# A nanobody against a PIN domain nuclease

A tyrosine projects from one of the helices of this target, a PIN domain nuclease from Thermoproteota, with hydrophobic side chains on one side and basic ones on the other. The starting nanobody sits over it. All structures and binding outcomes here are computed predictions, not measurements.

Target: MSYIDTSIIVAALDPQDPRFKKARALLEEEGDKVISEVVLAELASIVARREGITSSIASRLGLSREEALIAILLYILKRFNLRYKSIENTTRLPLIGKVYRPIATAVELAPWAKLRTLDLLHVAYVKLMKNGGEPIRKLVTADSDFKKARRLLKEEVCIDLHIITC

Starting nanobody: QVQLQESGGGLVQPGGSLRLSCAASGRTEGIFNMSWFRQAPGKEREFVATAFWSFPATFYADSVQGRFTVSRDNAKNTVYLQMNSLKPEDTAVYYCAIILLPDLDEPEIYWGQGTQVTVSS

In silico complex, binder last:
């Protein structure tokens, strides 16, 4: 099973991306694929910012822009057979108290990962999903900045990092 | 290219029923939805109903809500429109449409040739 980073999905949906063919082939050939709440939020932002598509679908079908966006997101998930998984619990951090578990996990990882916030959250979700019983073997991304997390992923999460390039 | 084949139109009395079918063939990669539109003489084409292809959602124009039911058979690339309690105001040419979304570029839309529905005494 592979955790799919947003950058792969975006590359697979943009024929002008130099990684388009590799990203599309990976998503079509890879068997079990999982995404998180962060991927859903990132896709929503990216699709909403692409001029024309959401408003075109909304106007043609008499939908609100929100309904059209959600329909496009569901289409993307089905198109690439992406399984969405959420985390629904909290934990306690020393001195801070009750914190949403993915955020708490990101705080615990931050001193060692030194990643930007969204990338750190992806790693936190992968750790939680794997510890929760998902048979995740790798994180797949088109973002080379993830190289910084290769050792952490291998040593602390026990997964491989797969970066696609041009 | 995509080809759409509509069938099931005809003449019916008010209060009657008809069932329309539309089958898609050819290059159908990336079906987003299949929809029904209609155009009465002297009027603009208007949306009637849609079935999304990847999830079980349907939407209807207010004028047909509760009287019309859209359904799909993904294996046959076919959409249906069950029209009940027909009124003279439903008289129109009914068009099948398909939206393809193979990537995030402009959606591709294809139209059938239409089938006539006439509701009169």
């Amino acid at each position: 099973m592979s955790y799919i980073d947003t950058s792969i999905i975006v590359a697979a949906l943009d024929p002008q991306d130099p990684r388009f063919k590799k990203a599309r082939a990976l998503l079509e050939e890879e068997g079990d694929k999982v995404i998180s709440e962060v991927v859903l939020a990132e896709l929503a932002s990216i699709v909403a910012r692409r001029e024309g598509i959401t408003s075109s679908i909304a106007s043609r079908l008499g939908l609100s822009r929100e309904e059209a966006l959600i329909a496009i997101l569901l289409y993307i998930l089905k198109r690439f057979n992406l399984r969405y998984k959420s985390i629904e619990n909290t934990t306690r951090l020393p001195l801070i108290g009750k914190v949403y578990r993915p955020i708490a996990t990101a705080v615990e990882l931050a001193p060692w990962a030194k990643l930007r916030t969204l990338d750190l959250l992806h790693v936190a979700y992968v750790k939680l999903m794997k510890n929760g019983g998902e048979p995740i073997r790798k994180l797949v991304t088109a973002d080379s900045d993830f190289k910084k997390a290769r050792r952490l992923l291998k040593e602390e999460v026990c997964i491989d990092l797969h970066i696609i390039t041009c | 290219q995509v080809q759409l084949q509509e069938s099931g139109g005809g003449l019916v009395q008010p209060g009657g029923s008809l069932r329309l079918s539309c089958a898609a063939s050819g290059r159908t990669e990336g079906i987003f939805n299949m929809s029904w539109f209609r155009q009465a003489p002297g009027k603009e084409r208007e949306f009637v109903a849609t079935a999304f292809w990847s999830f079980p959602a349907t939407f209807y124009a207010d004028s047909v809500q509760g009287r019309f039911t859209v359904s799909r058979d993904n294996a046959k690339n076919t959409v249906y429109l069950q029209m009940n309690s027909l009124k003279p105001e439903d008289t129109a040419v009914y068009y099948c449409a398909i939206i393809l979304l193979p990537d995030l570029d402009e959606p591709e839309i294809y139209w059938g040739q239409g089938t006539q529905v006439t509701v009169s005494s």

Residues are numbered sequentially along each chain, not by an antibody scheme. Replacements are always in the binder, and each mutant is compared with its parent, the best design so far.

## The helical face around the target's Tyr75

The first mutant combines Phe32Tyr in CDR1 with Leu101His in CDR3. Phe32 nestles among the target's Ile57, Ala71, Ile72 and Tyr75, while Leu101 touches Ile53 and Tyr75 and hydrogen-bonds to the latter through its backbone. The mutant underperforms badly in silico, with no reliable docking. Both replacements bring polar atoms to a greasy surface, so either could be responsible.

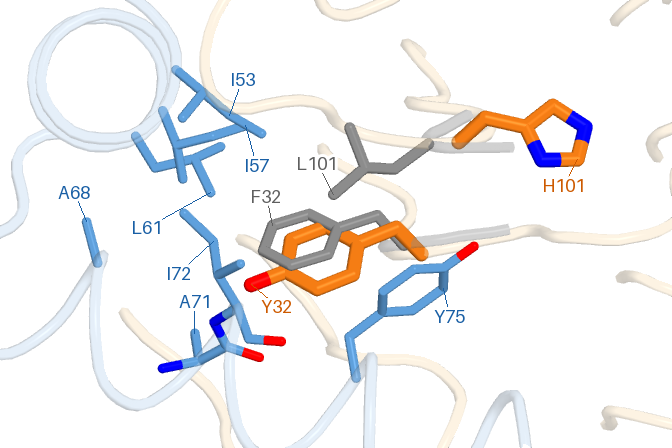
Phe32Tyr and Leu101His near Ile53, Ile57 and Tyr75, with old side chains gray, new ones orange and target residues blue. Each close-up shows one of several predicted models, with close polar atoms joined by dashes; some don't hold up in repeat predictions, and the text doesn't count them.

Phe32Trp enlarges the ring in that pocket, and Glu29Tyr replaces an acid that pairs with the target's Arg79 but lies near its Glu28. This pair also falls far below the parent in silico, and its placement is uncertain. Crowding or the missing salt bridge could explain it.

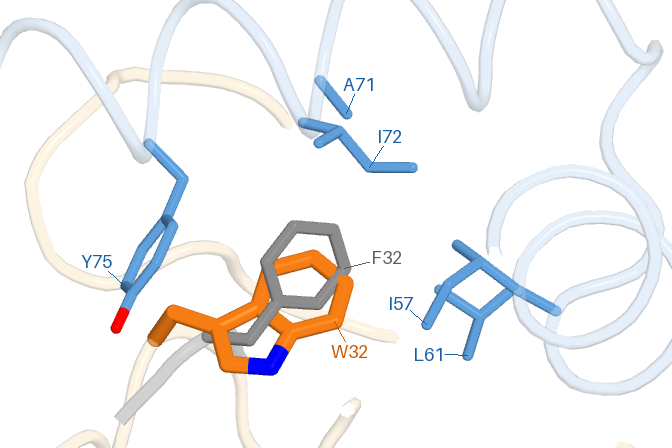
Phe32Trp beside the target's Ile57, Ala71, Ile72 and Tyr75.

Phe55Tyr adds a hydroxyl to a CDR2 ring resting on the target's Ala71 and Leu74. In silico, it underperforms. Both contacts survive, though the binder's Phe59 leaves the target's Glu67. The hydroxyl may be awkward to accommodate, but the contacts give no clear cause.

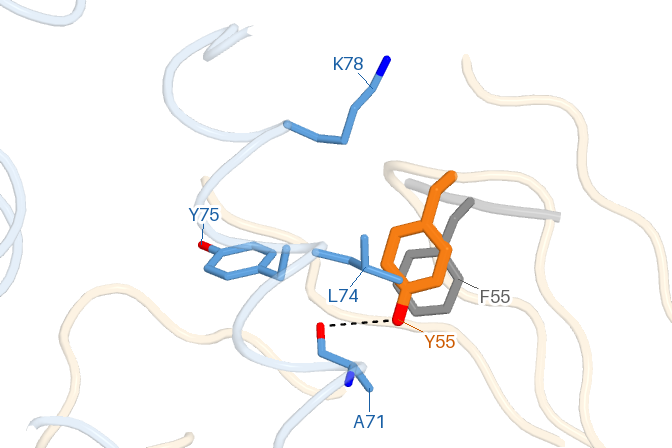
Phe55Tyr with the target's Ala71, Leu74, Tyr75 and Lys78.

Phe32Tyr returns with Phe59Tyr, at a CDR2 position lying against the target's Leu63 and Glu67. The mutant underperforms heavily in silico. No dependable complex emerges, perhaps because a hydroxyl is costly to bury without a hydrogen-bond partner.

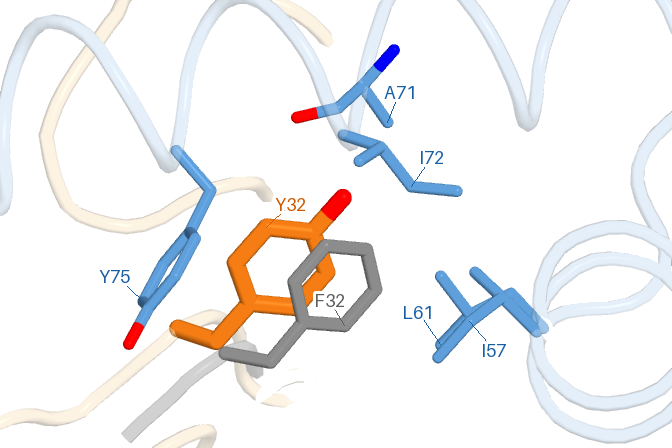
Phe32Tyr among the target's Ile57, Leu61, Ala71 and Tyr75.

Phe32Thr shrinks the pocket residue, while Ser35Asn changes a CDR1 side chain that only grazes the target's Leu61. Again the parent is far ahead in silico, and the binding mode is unresolved. Threonine probably leaves much of the pocket empty, though Asn35 may contribute.

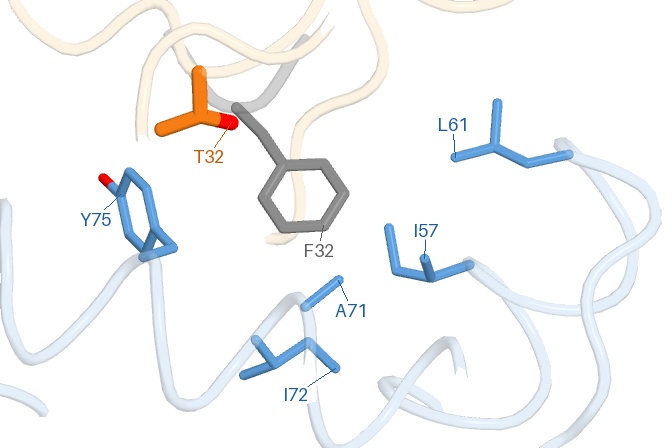
Phe32Thr facing the target's Ile57, Ala71, Ile72 and Tyr75.

Leu101His, at the contact with the target's Ile53 and Tyr75, now accompanies Pro102Glu, where the backbone hydrogen-bonds to the target's Arg24. The mutant underperforms by a wide margin in silico, without a trustworthy pose. Phe32 is intact, so this stretch of CDR3 appears to matter too, through leucine's packing, proline's rigidity or both.

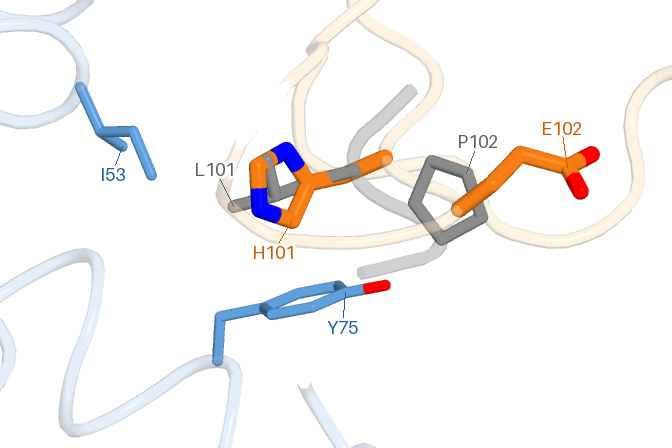
Leu101His and Pro102Glu with the target's Ile53 and Tyr75.

## The patch around the target's Leu61 and Ile53

Phe52Ile removes a CDR2 ring spanning the target's Leu61 and Ala71, and Leu104Met alters a CDR3 contact with Leu13, Arg50 and Ile53. Together they underperform in silico. Ile52 reaches only Ala71, and Met104 trades Arg50 for Ile72. Among other shifts, the binder's Phe55 loses Ala71 and its Pro102 loses the bond to Arg24, suggesting a disturbed fit in both loops.

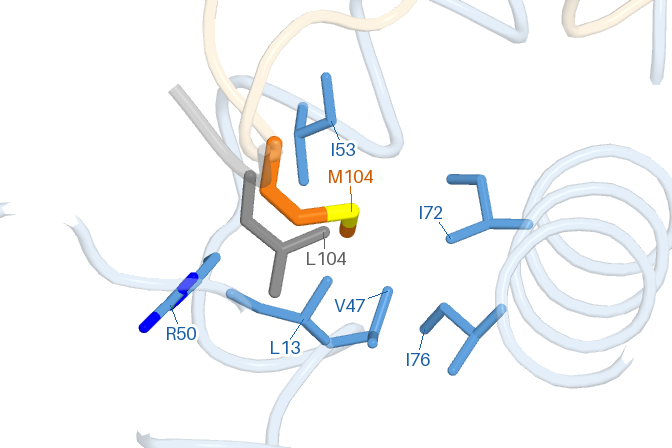
Leu104Met near the target's Leu13, Arg50, Ile53 and Ile72.

Asn33Leu makes a CDR1 contact with the target's Leu61 hydrophobic. It underperforms the parent in silico. Leu33 still touches Leu61, now joined by the binder's Thr50, while Phe59 loses the target's Glu67. These changes do not readily explain the result.

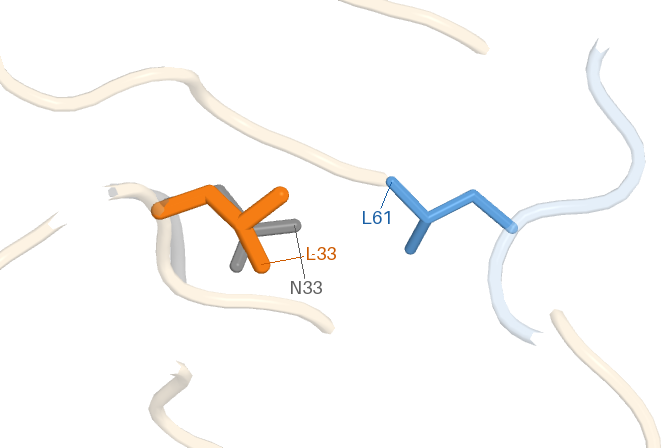
Asn33Leu next to the target's Leu61.

Phe32Met and Leu101Phe change the two residues flanking the target's Tyr75, keeping both nonpolar. The in silico result is severe underperformance, with no convincing placement. Shape seems to matter as well as hydrophobicity at one or both positions.

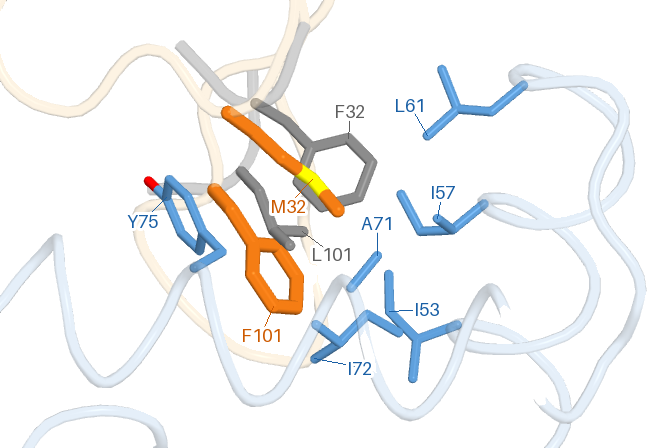
Phe32Met and Leu101Phe around the target's Ile53, Ile57 and Tyr75.

## The loops and the charged rim

Asp105Asn neutralizes a CDR3 residue that brushes the target's Pro15 and Arg50. This mutant outperforms in silico and becomes the parent. Asn105 hydrogen-bonds to Arg50, and the binder's Ile99 and Pro107 gain contacts with Leu61 and Ile53, respectively. Shedding a negative charge near the target's Asp14 may be the benefit.

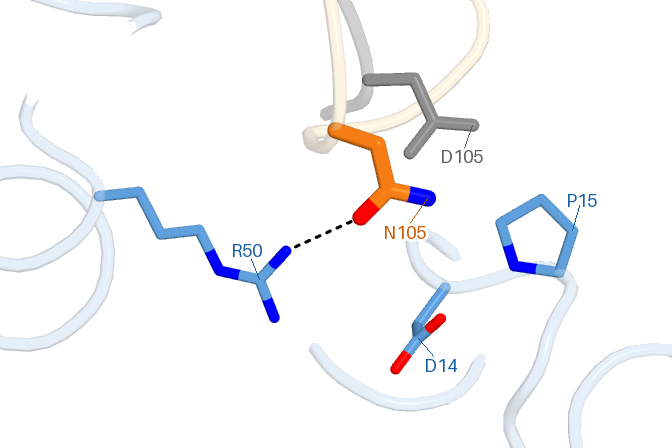
Asp105Asn with the target's Asp14, Pro15 and Arg50.

Gly30Tyr adds bulk where CDR1 skims the target's Tyr75 and Arg79, and Phe32Arg puts a charge into the hydrophobic pocket. The pair underperforms drastically in silico and finds no reliable position. Burying arginine is a likely penalty, although losing glycine's flexibility could also count.

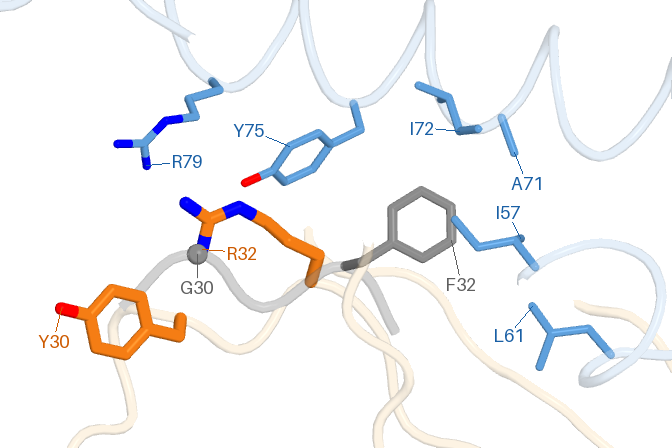
Gly30Tyr and Phe32Arg near the target's Ile57, Tyr75 and Arg79.

Glu106Arg changes a CDR3 residue with no lasting target contact, and Pro107Glu replaces one resting on the target's Ile53. The mutant outperforms its parent in silico, so both are carried forward. Glu107 forms a hydrogen bond to Ser56 and a salt bridge with Arg60, while Arg106 only grazes Ile53. The binder's Leu104 swaps packing against Arg50 for a backbone hydrogen bond. Charge pairing plausibly helps, but neither replacement is tested alone.

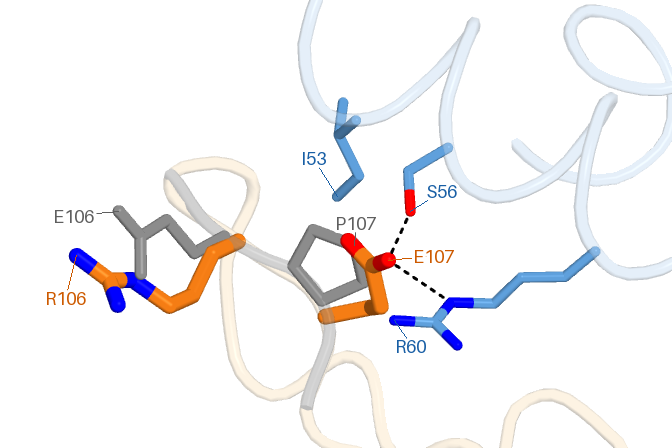
Glu106Arg and Pro107Glu beside the target's Ile53, Ser56 and Arg60.

In CDR2, Phe52Leu alters the contact with the target's Leu61 and Ala71, and Ser54Leu the contact with Lys78. The combination underperforms in silico. Leu54 extends across Tyr75, Lys78 and Arg79, but Leu52 misses Leu61 and the binder's Phe55 loses Ala71. The same losses accompanied Ile52, hinting that the ring is needed.

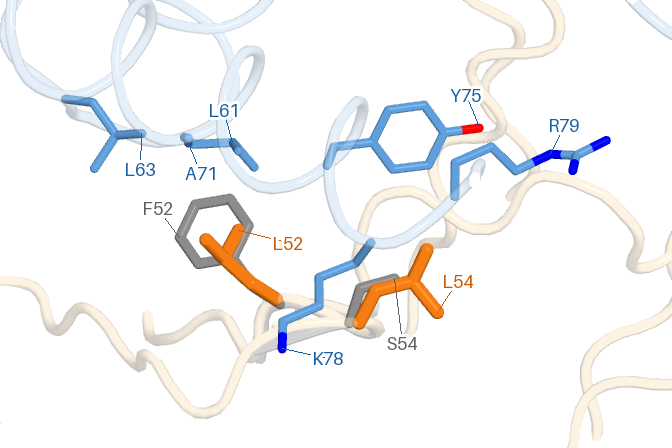
Phe52Leu and Ser54Leu with the target's Leu61, Ala71, Tyr75 and Lys78.

Asn105Ser shortens the side chain that hydrogen-bonds to the target's Arg50. It roughly matches the parent in silico, and Asn105 stays. Serine makes only glancing contact with Pro15 and Arg50, so neutrality may matter more here than the hydrogen bond.

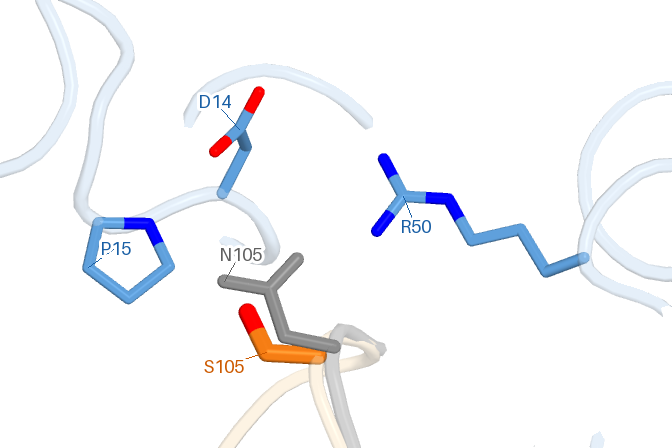
Asn105Ser near the target's Asp14, Pro15 and Arg50.

Gly30Asp, where the binder lightly touches the target's Tyr75, is paired with Ser54Leu at the Lys78 contact. In silico the mutant outperforms, and it becomes the parent. Asp30 forms salt bridges with Arg24 and Arg79, Leu54 covers Tyr75, Lys78 and Arg79, and the binder's Phe55 gains Tyr75. Either replacement could help, and Phe52Leu now looks the likelier liability in the earlier pair.

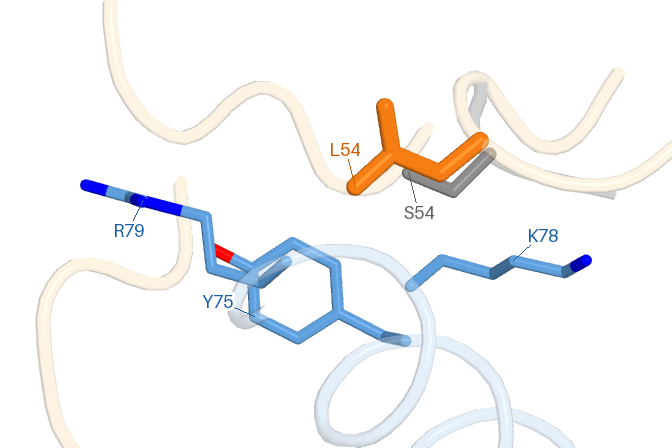
Ser54Leu against the target's Tyr75, Lys78 and Arg79.

Asp103Trp enlarges a CDR3 residue on the target's Leu13 and Pro15, while Glu107Asp shortens the partner of Ser56 and Arg60. The two draw about level with the parent in silico and are not kept. Trp103 adds the target's Phe20, and Asp107 retains both polar interactions and touches Ile53. Extra contact evidently need not improve the prediction.

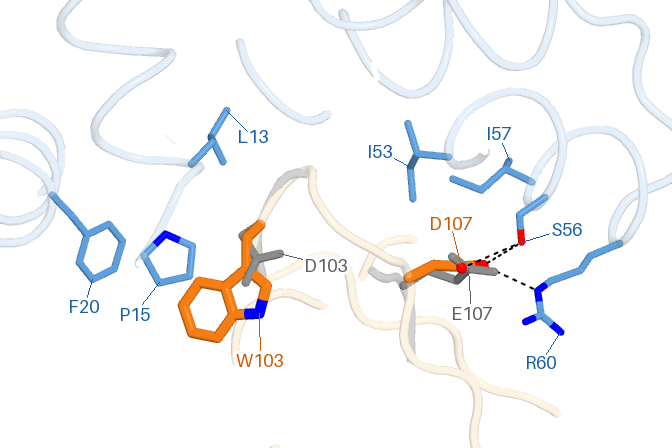
Asp103Trp and Glu107Asp with the target's Pro15, Phe20, Ser56 and Arg60.

Leu54Phe changes the residue covering the target's Tyr75, Lys78 and Arg79, and Ile109Val trims a CDR3 contact with Arg60. In silico performance is essentially unchanged, so the parent stands. Both keep their partners, while the binder's Glu29 gains a backbone hydrogen bond to Arg79 and Phe59 loses Glu67. These positions seem to tolerate modest changes in size.

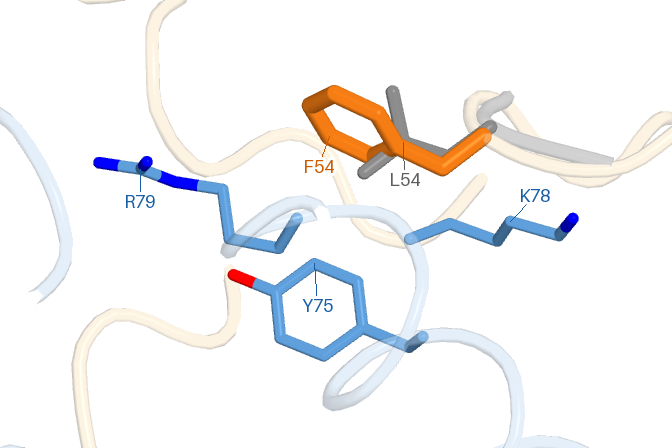
Leu54Phe over the target's Tyr75, Lys78 and Arg79.

## The whole interface

The best design carries Gly30Asp, Ser54Leu, Asp105Asn, Glu106Arg and Pro107Glu. It far outperforms the starting nanobody in silico, with a confidently predicted interface.

Final nanobody: QVQLQESGGGLVQPGGSLRLSCAASGRTEDIFNMSWFRQAPGKEREFVATAFWLFPATFYADSVQGRFTVSRDNAKNTVYLQMNSLKPEDTAVYYCAIILLPDLNREEIYWGQGTQVTVSS

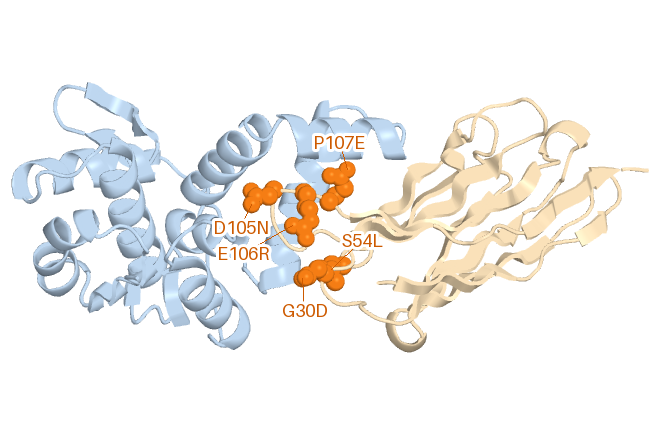
The final complex, with the target pale blue, the binder pale orange and side chains differing from the start as orange spheres.

The predictions favor a closely fitted hydrophobic center. The binder's Phe32 fills the pocket formed by the target's Ile57, Ala71, Ile72 and Tyr75, with Leu101 alongside and Pro102 bonding to Arg24. Every mutant altering these binder positions fares far worse, though each carries two replacements. In CDR2, the favored residues are phenylalanine at 52 and 55, and leucine or phenylalanine at 54.

At the rim, the predictions favor an acid at binder position 30 facing the target's Arg24 and Arg79, another at 107 facing Ser56 and Arg60, and a small, neutral polar residue at 105. They argue against adding polarity to the center or reshaping it, dropping the ring at 52, and using leucine at 33 or tyrosine at 55.